# Edit by Edit: A Minibinder for Pseudouridine-5'-phosphate Glycosidase

The target is a bacterial pseudouridine-5'-phosphate glycosidase, possibly one domain of it, and the binder is a minibinder of 87 residues.

Target sequence: MLGPAKKVGEREIALAIAQHWSVGATTVSASLLLASRAGIGVFATGGIGGVHRDSHLHGDISADLGALAAHPVVTVCAGAKSFLDLPRTLEYLETLGVPVVGIGCNDFPAFTVHSSGLPIPARVENVEELCAYTQAHLALGRTGGILACVPVPLADSLDKNMIDAVIENALRATADAGIVGPGVTPHVLGAIAAATGGASVVANLSLARNNASVAAQLAVALTR
Starting binder sequence: MEVEEYFGGYLVELEGEFPEDFVELAEREVKKELSKRDPSDRDGEVHVYAKKMEEDEVVVYVGGTSLSKEEIREVVEEALRSIERRR

This is the structural model for those sequences.
């Protein structure tokens, strides 16, 4: 029997261990801590958490951003989740000193949409160049990570204008349902899945597989 | 065939050789079987989305359904039999 799943971030892991919690899901922040402790240098995820829209009103910023700065793990992702405040997420990463690099791209990806339209200043062309960059980063004694961005495969990208409209409606529906805090992300993603008739779920599968492949290639390259 | 819970629905992974029109047929035949079995379909809540992921792989996502994992497996199995009969 499974009880309700708990979302466990970096802040909760020690308590969860001490109290023997039944854990159903971990955040990127928790995964980065655990990867770092295990000596794992590369992690893949679909899209990171970030600065939530309207954060100036409620201060909602994902612990993922701090964890990216605190652990020497390369995170391969399709950017940040598309319903976040992407410009402010990039500004926050810059303030934290987290390098953001595109693999074959100049723009920050928007999760299930190929490009957010927001430029990022660093680009590598392939995994070999990413490996060299990672090695230089670590050789400088950096204790934080790198955010390595791979856009969703173009054939699987959703239309930006359509997704922008769906996101606005999903955020409104989440707010109308009174959902706050850690419940926001899963609720918004569920609403987007319903509004796109499942297309966003399949796009998510595509980007997750692509990111895992890139991360695996980097991990292999780093052991040579 | 693999059926897994995914984003509050079910993701069905199909492997094999598929004709060019398989994705369209799969969506149609799965939706048709769902309409016979799932009361939630009458409310417009059920959605089916299929996509070719690789040359030998198609995925089908079923969301908004009240059916169980095993019922979804049966729905997809019947849809596949219906497609085979068209050959």

The site is mostly helical. Small target residues (Gly190, Ala193, Ala194, Gly197, Gly198, Ala199) lie near greasy ones (Leu189, Val201, Val202, Leu205), with charge at Asp156 and Arg209. The binder meets it with four strands and a loop. Tyr6, Phe7, Tyr49 and Tyr61 cover the valines and small residues, Lys51 pairs with Asp156, and Glu13 and Glu57 both pair with Arg209.

Structures and outcomes alike are computed: each verdict on binding is a forecast from a modelled interface, not a measurement. Each candidate is compared with the best design so far.

## 1. p.Val3Ile and p.Tyr6Arg

Both edits fall in the binder's first strand. Val3 has no steady contact with the target, while Tyr6 rests against target Val201. The pair is predicted to improve binding, and the candidate becomes the best design so far. Ile3 still makes no steady contact, and Arg6 only brushes Val201, Asn204 and Leu205. Binder Met53 now reaches target Val202. These contacts don't clearly explain the gain, and the two edits can't be told apart.

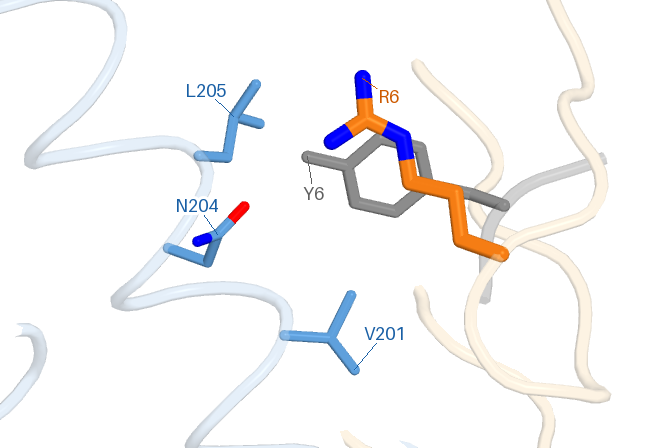
Close-up of p.Tyr6Arg, old side chain in gray and new one in orange, with target Val201, Asn204 and Leu205 in blue. Each close-up shows one of several predicted models, with close polar atoms joined by dashes; only those that persist from model to model count as bonds in the text.

## 2. p.Phe7Leu and p.Tyr61Asn

Phe7, in a binder loop, sits against target Leu189 and Val201. Tyr61, in the fourth strand, covers target Gly198 and Val201. With both edited, the candidate scores far below the best design so far, which stays in place. The model settles on no reliable placement, so there are no new contacts to read. Both new side chains are smaller, and Asn is also polar, which probably suits a greasy surface poorly, but the pair doesn't show which edit matters.

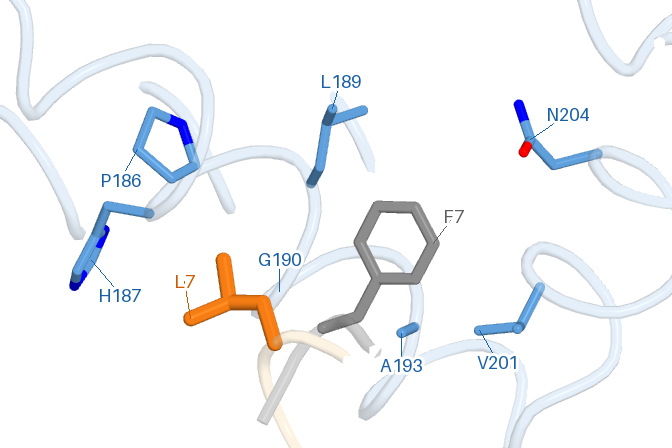
Close-up of p.Phe7Leu, with the candidate laid onto the earlier pose, near target Leu189, Val201 and Asn204.

## 3. p.Arg6Gln

Arg6 makes only light touches on target Val201, Asn204 and Leu205. Replacing it with Gln leaves predicted affinity about level, and the best design so far is kept. Gln6 still grazes Val201 but loses the other two. The positive charge probably contributes little through direct contact here.

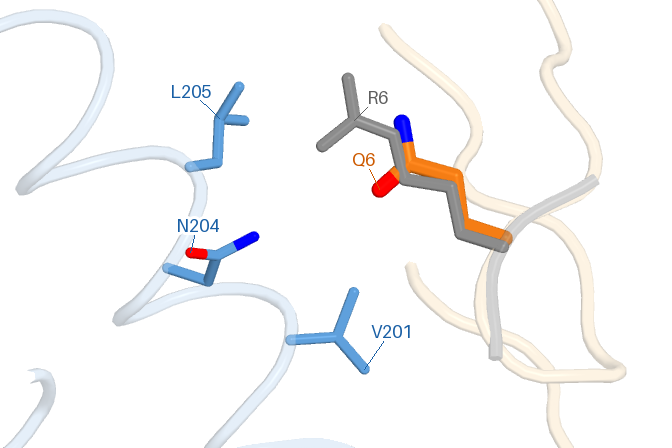
Close-up of p.Arg6Gln beside target Val201, Asn204 and Leu205.

## 4. p.Tyr61His

Tyr61 lies over target Gly198 and Val201, and this candidate exchanges it for a smaller, more polar ring. The modelled interaction gets weaker, so the edit is not carried forward. His61 holds on to Val201 but lets go of Gly198, and binder Phe7 loses target Leu189. The smaller ring probably covers this surface less well.

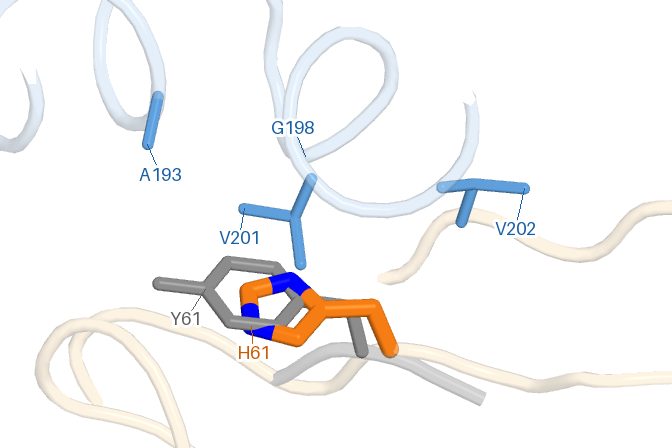
Close-up of p.Tyr61His, with target Ala193, Gly198, Val201 and Val202.

## 5. p.Lys51Met

Lys51, in the third strand, forms a salt bridge with target Asp156, hydrogen-bonds to the backbone of Ala155 and lies along Val202. Met keeps the length but drops the charge. The edit is predicted to impair binding severely, and the best design so far stands. Met51 sits against Val201 and Val202, and the whole pose shifts: binder Arg6 and Leu11 now meet target Ser29 and Val28. An uncharged side chain can't pair with Asp156, which is the likely cause.

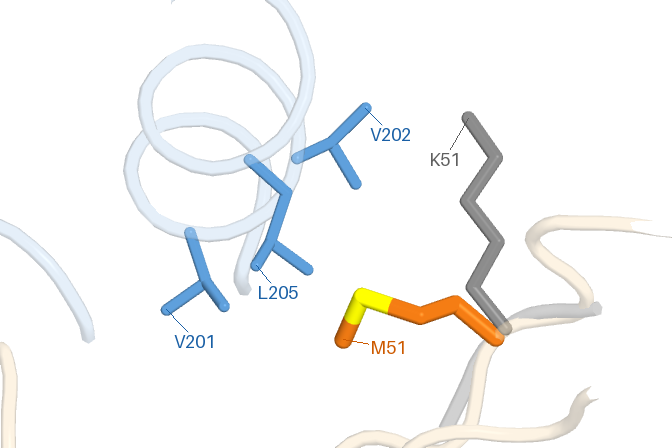
Close-up of p.Lys51Met, with the old binder laid onto the new pose, near target Val201, Val202 and Leu205.

## 6. p.Phe7Leu

Here the loop edit from candidate 2 is tried alone, again replacing contacts with target Leu189 and Val201. Predicted affinity barely moves, and the best design so far remains. Leu7 meets Phe111, Leu189, Val201 and Asn204, and its backbone hydrogen-bonds with that of Gly190. The pose shifts, and binder Tyr49 trades Ala199 and Val202 for Ala194 and Gly197. Gains and losses seem to balance. Since this edit alone costs little, p.Tyr61Asn becomes the likelier source of candidate 2's trouble.

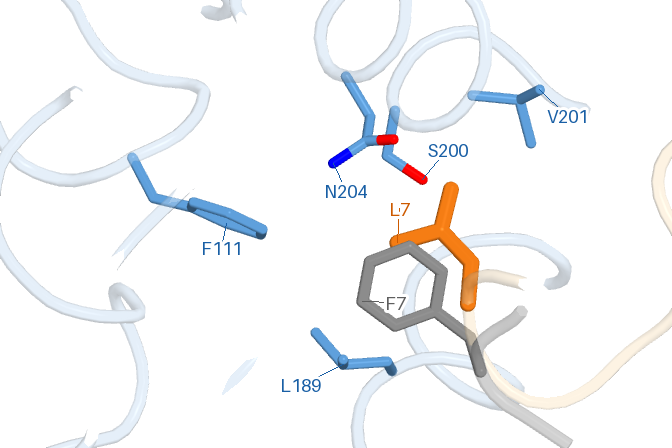
Close-up of p.Phe7Leu, with the old binder laid onto the new pose, near target Phe111, Leu189, Val201 and Asn204.

## 7. p.Glu13Leu

Glu13, in the second strand, makes a salt bridge with target Arg209. Leu can't, yet the candidate scores about level with the best design so far, which is retained. Leu13 merely skims Arg209. Binder Glu57 still pairs with that arginine, which may be why the loss goes almost unnoticed.

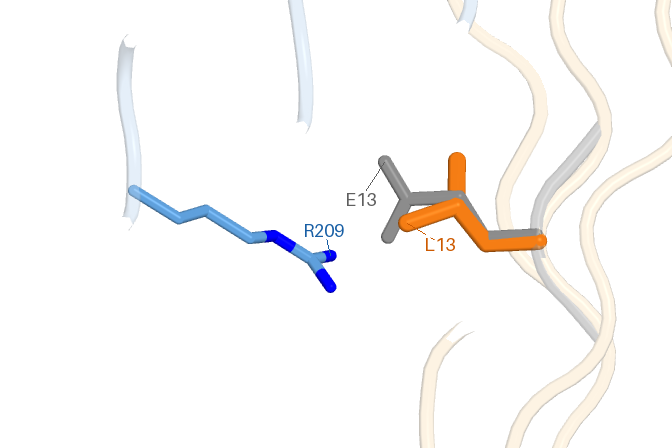
Close-up of p.Glu13Leu beside target Arg209.

## 8. p.Met53Phe

Met53, in the third strand, nestles against target Val202, Leu205 and Ser206. With Phe in its place, predicted affinity is lower, and the edit is dropped. Phe53 keeps all three contacts and adds Arg209, but its neighbors suffer: Glu13 loses its salt bridge with Arg209, Lys51 loses its hydrogen bond to the Ala155 backbone, and Val59 swaps Val202 for Leu205. The rigid, bulky ring probably disturbs more than it adds.

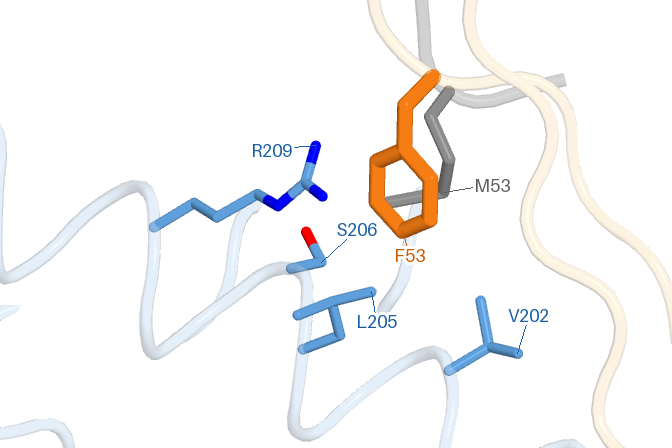
Close-up of p.Met53Phe, with target Val202, Leu205, Ser206 and Arg209.

## 9. p.Arg6Gln and p.Lys51Arg

Arg6 makes its light touches on Val201, Asn204 and Leu205, while Lys51 holds Asp156, the Ala155 backbone and Val202. Changed together, they leave the score about where it was, and the best design so far is unchanged. Gln6 grazes Val201. Arg51 keeps the salt bridge with Asp156 and the contact with Val202 but gives up the hydrogen bond to Ala155. Keeping a positive charge at position 51 probably preserves what counts most there.

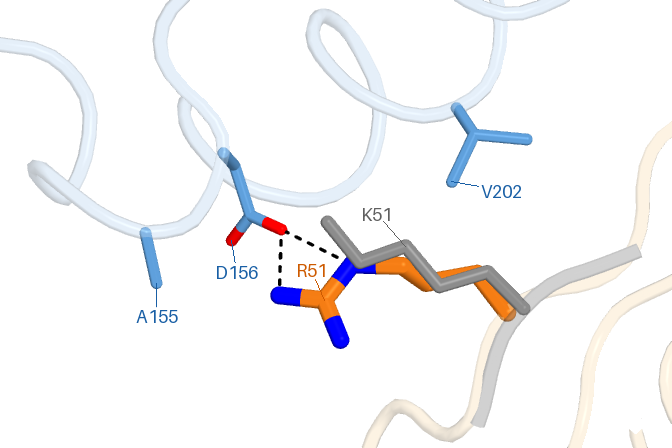
Close-up of p.Lys51Arg, with target Ala155, Asp156 and Val202.

## 10. p.Lys51Ile and p.Glu57Asn

This candidate removes two charges: Lys51, paired with target Asp156, and Glu57 in the fourth strand, paired with target Arg209. It scores far below the best design so far, which stays. The model finds no dependable placement, so new contacts can't be read. Losing the charge at position 51 was also costly in p.Lys51Met, so it is a likely contributor, but the share of p.Glu57Asn remains unknown.

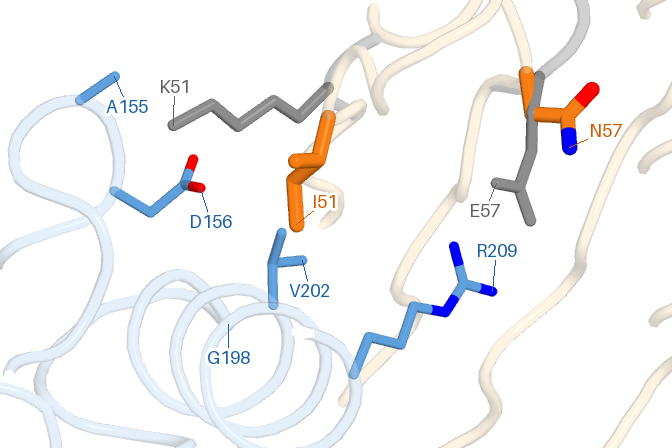
Close-up of p.Lys51Ile and p.Glu57Asn, laid onto the earlier pose, near target Asp156, Val202 and Arg209.

## 11. p.His47Phe

His47, in the third strand, touches target Ala194 and Gly197. Phe is larger and greasier, and the edit is predicted to improve binding, so it joins the best design so far. Phe47 spans Ala193, Ala194, Gly197 and Gly198, although Lys51 loses its hydrogen bond to the Ala155 backbone. Wider nonpolar cover over these small residues is the likely benefit.

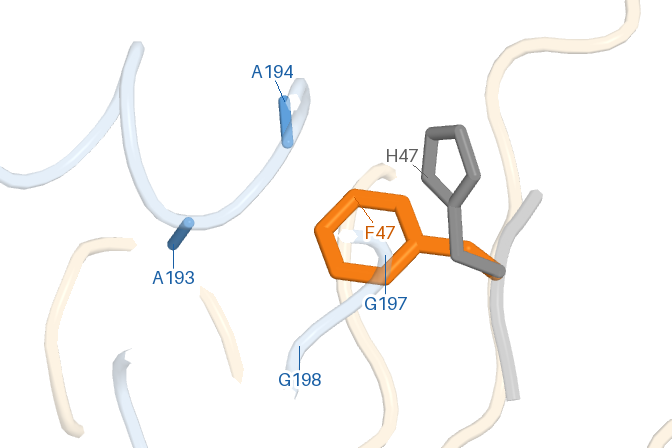
Close-up of p.His47Phe, with target Ala193, Ala194, Gly197 and Gly198.

## 12. p.Phe7Glu

Phe7 now rests against target Leu189, Val201 and Asn204. Glu brings charge to this loop position. The modelled interaction gets stronger, and the edit is carried forward in the best design so far. Glu7 keeps Leu189 and Val201 and forms a hydrogen bond with Asn204. That bond is the probable advantage, since neither Phe nor Leu has a side chain able to make one.

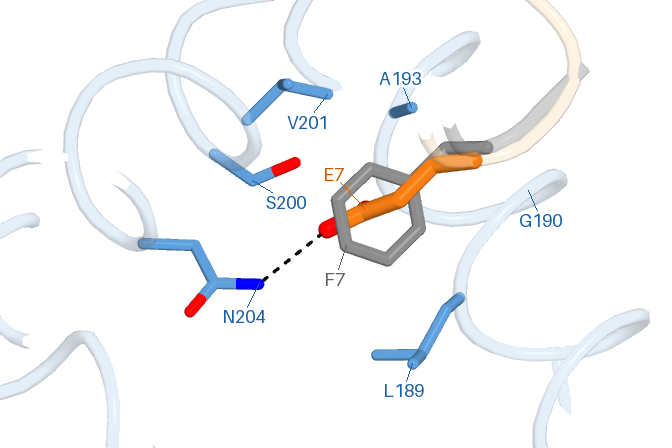
Close-up of p.Phe7Glu, with target Leu189, Val201 and Asn204.

## 13. p.Tyr49Leu and p.Glu57Tyr

Tyr49, in the third strand, covers target Gly198, Ala199 and Val202, and Glu57 pairs with Arg209. The double edit scores about level, and the best design so far is kept. Leu49 loses Val202, while Tyr57 lies against Arg209. Binder Glu54 picks up a salt bridge with Arg209 as Glu13 loses its own. The new salt bridge may offset part of the loss, but the separate effects are hidden.

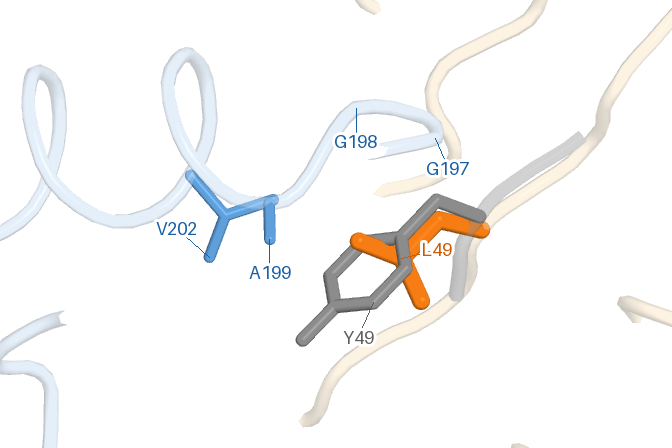
Close-up of p.Tyr49Leu, with target Gly197, Gly198, Ala199 and Val202.

## 14. p.Tyr49Phe and p.Tyr61Asn

Tyr49 covers Gly198, Ala199 and Val202, and Tyr61 covers Gly198 and Val201. Together these edits are predicted to impair binding badly, and the best design so far holds. Phe49 keeps every contact of the old tyrosine, whereas Asn61 retains Val201 and loses Gly198. Suspicion falls on the small, polar Asn61, though neither edit is isolated.

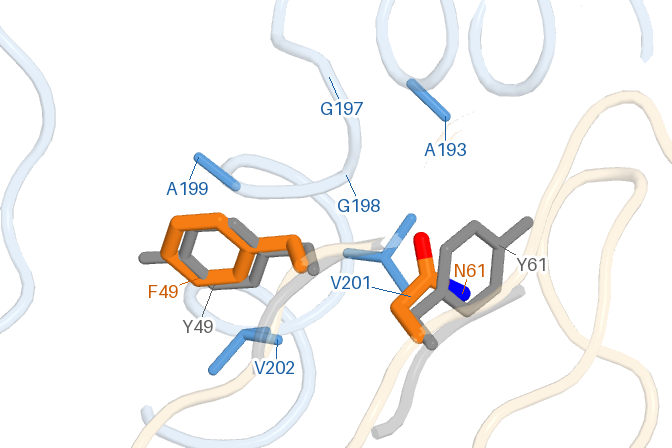
Close-up of p.Tyr49Phe and p.Tyr61Asn, with target Gly198, Ala199, Val201 and Val202.

## 15. p.Glu13Pro

Glu13 again holds a salt bridge with target Arg209, and Pro has no charge to replace it. Predicted affinity is nonetheless about the same, and the best design so far stays. Pro13 makes no steady contact. Lys51 regains its hydrogen bond to the Ala155 backbone, while Glu7 loses its bond to Asn204. As with p.Glu13Leu, Glu57 still pairs with Arg209 and may cover for the loss.

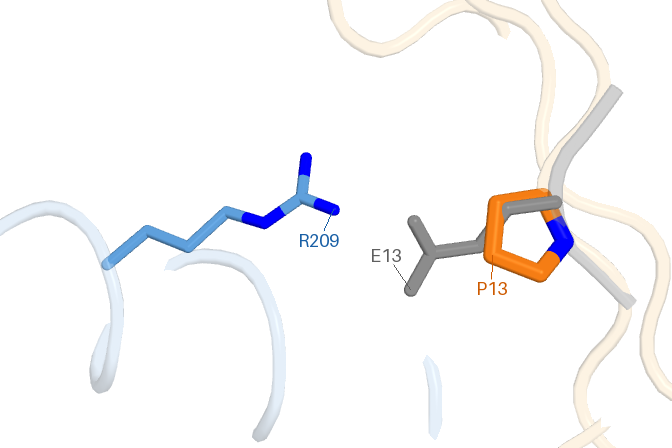
Close-up of p.Glu13Pro beside target Arg209.

## 16. p.Tyr49Trp

Tyr49 sits over Gly198, Ala199 and Val202, and Trp offers a larger aromatic system. The candidate scores far below the best design so far, which is retained. No trustworthy placement emerges, so the new contacts are unknown. Trp may simply be too big for this spot.

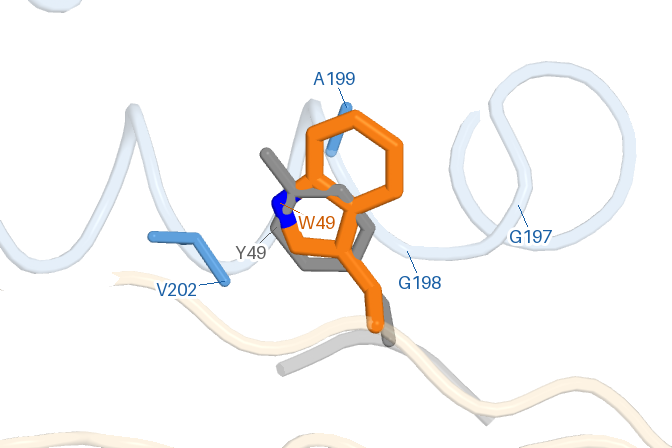
Close-up of p.Tyr49Trp, with target Gly198, Ala199 and Val202.

## 17. p.Arg6Gly

Arg6 now grazes only target Val201 and Leu205, and Gly removes its side chain altogether. Predicted affinity is much lower, and the edit is rejected. Gly6 has no steady contact, and the binder adopts a different pose. Such light touches hardly explain so large a drop; glycine's flexibility within a strand may contribute.

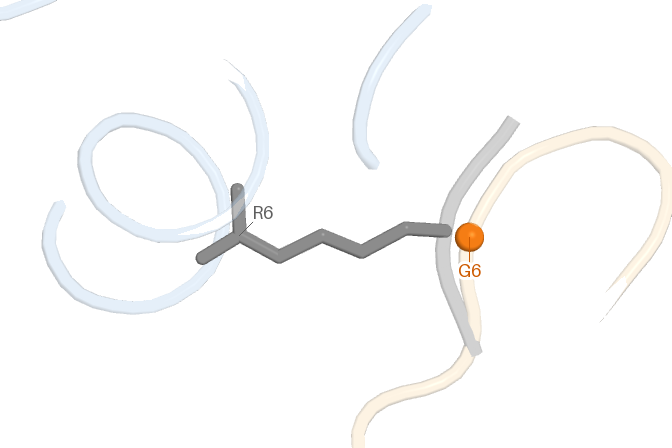
Close-up of p.Arg6Gly, with the old binder laid onto the new pose and no target residue near enough to be drawn.

## 18. p.Arg6Trp

The same lightly touching Arg6 is exchanged for a large aromatic residue. The modelled interaction gets far weaker, and the best design so far is unchanged. Trp6 sits more firmly against Val201 and Leu205, but Tyr61 loses Gly198. The bulk may disturb that neighbor, though the contacts don't account for the size of the drop.

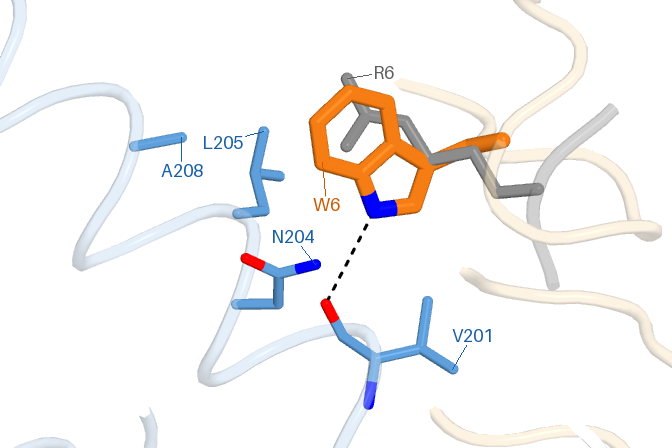
Close-up of p.Arg6Trp, with target Val201, Asn204, Leu205 and Ala208.

## The overall best

The overall best is the design from candidate 12, which carries p.Val3Ile, p.Tyr6Arg, p.His47Phe and p.Phe7Glu. It is predicted to bind far better than the starting design.

Final binder sequence: MEIEEREGGYLVELEGEFPEDFVELAEREVKKELSKRDPSDRDGEVFVYAKKMEEDEVVVYVGGTSLSKEEIREVVEEALRSIERRR

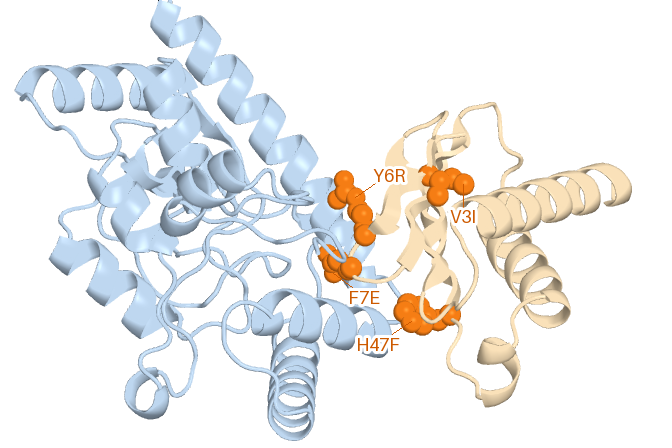
The whole final complex, target in pale blue and binder in pale orange, with the side chains that differ from the start as orange spheres.

## What this target wants from a binder

The predictions favor a positive charge at binder position 51, facing target Asp156. Lys and Arg both serve, while Met fails alone and Ile fails alongside another edit. They also favor a broad nonpolar ring at position 47, over the alanines and glycines from Ala193 to Gly198, and a tyrosine at position 61 over Gly198 and Val201. His is weaker there, and Asn appears only in poor pairs.

Position 49 suits Tyr, and Trp is best avoided; Leu and Phe were tried only with other edits. At position 53, flexible Met is preferred to Phe. Position 7 tolerates Phe or Leu, but Glu does better, probably by bonding with Asn204.

For Arg209, one acidic partner may be enough: position 13 accepts Leu or Pro while Glu57 remains. Position 57 itself was never tested alone. Position 6 touches the target lightly but is still sensitive: Arg and Gln are accepted, while Gly and Trp are heavily penalized. A position with few contacts, then, isn't necessarily free to change.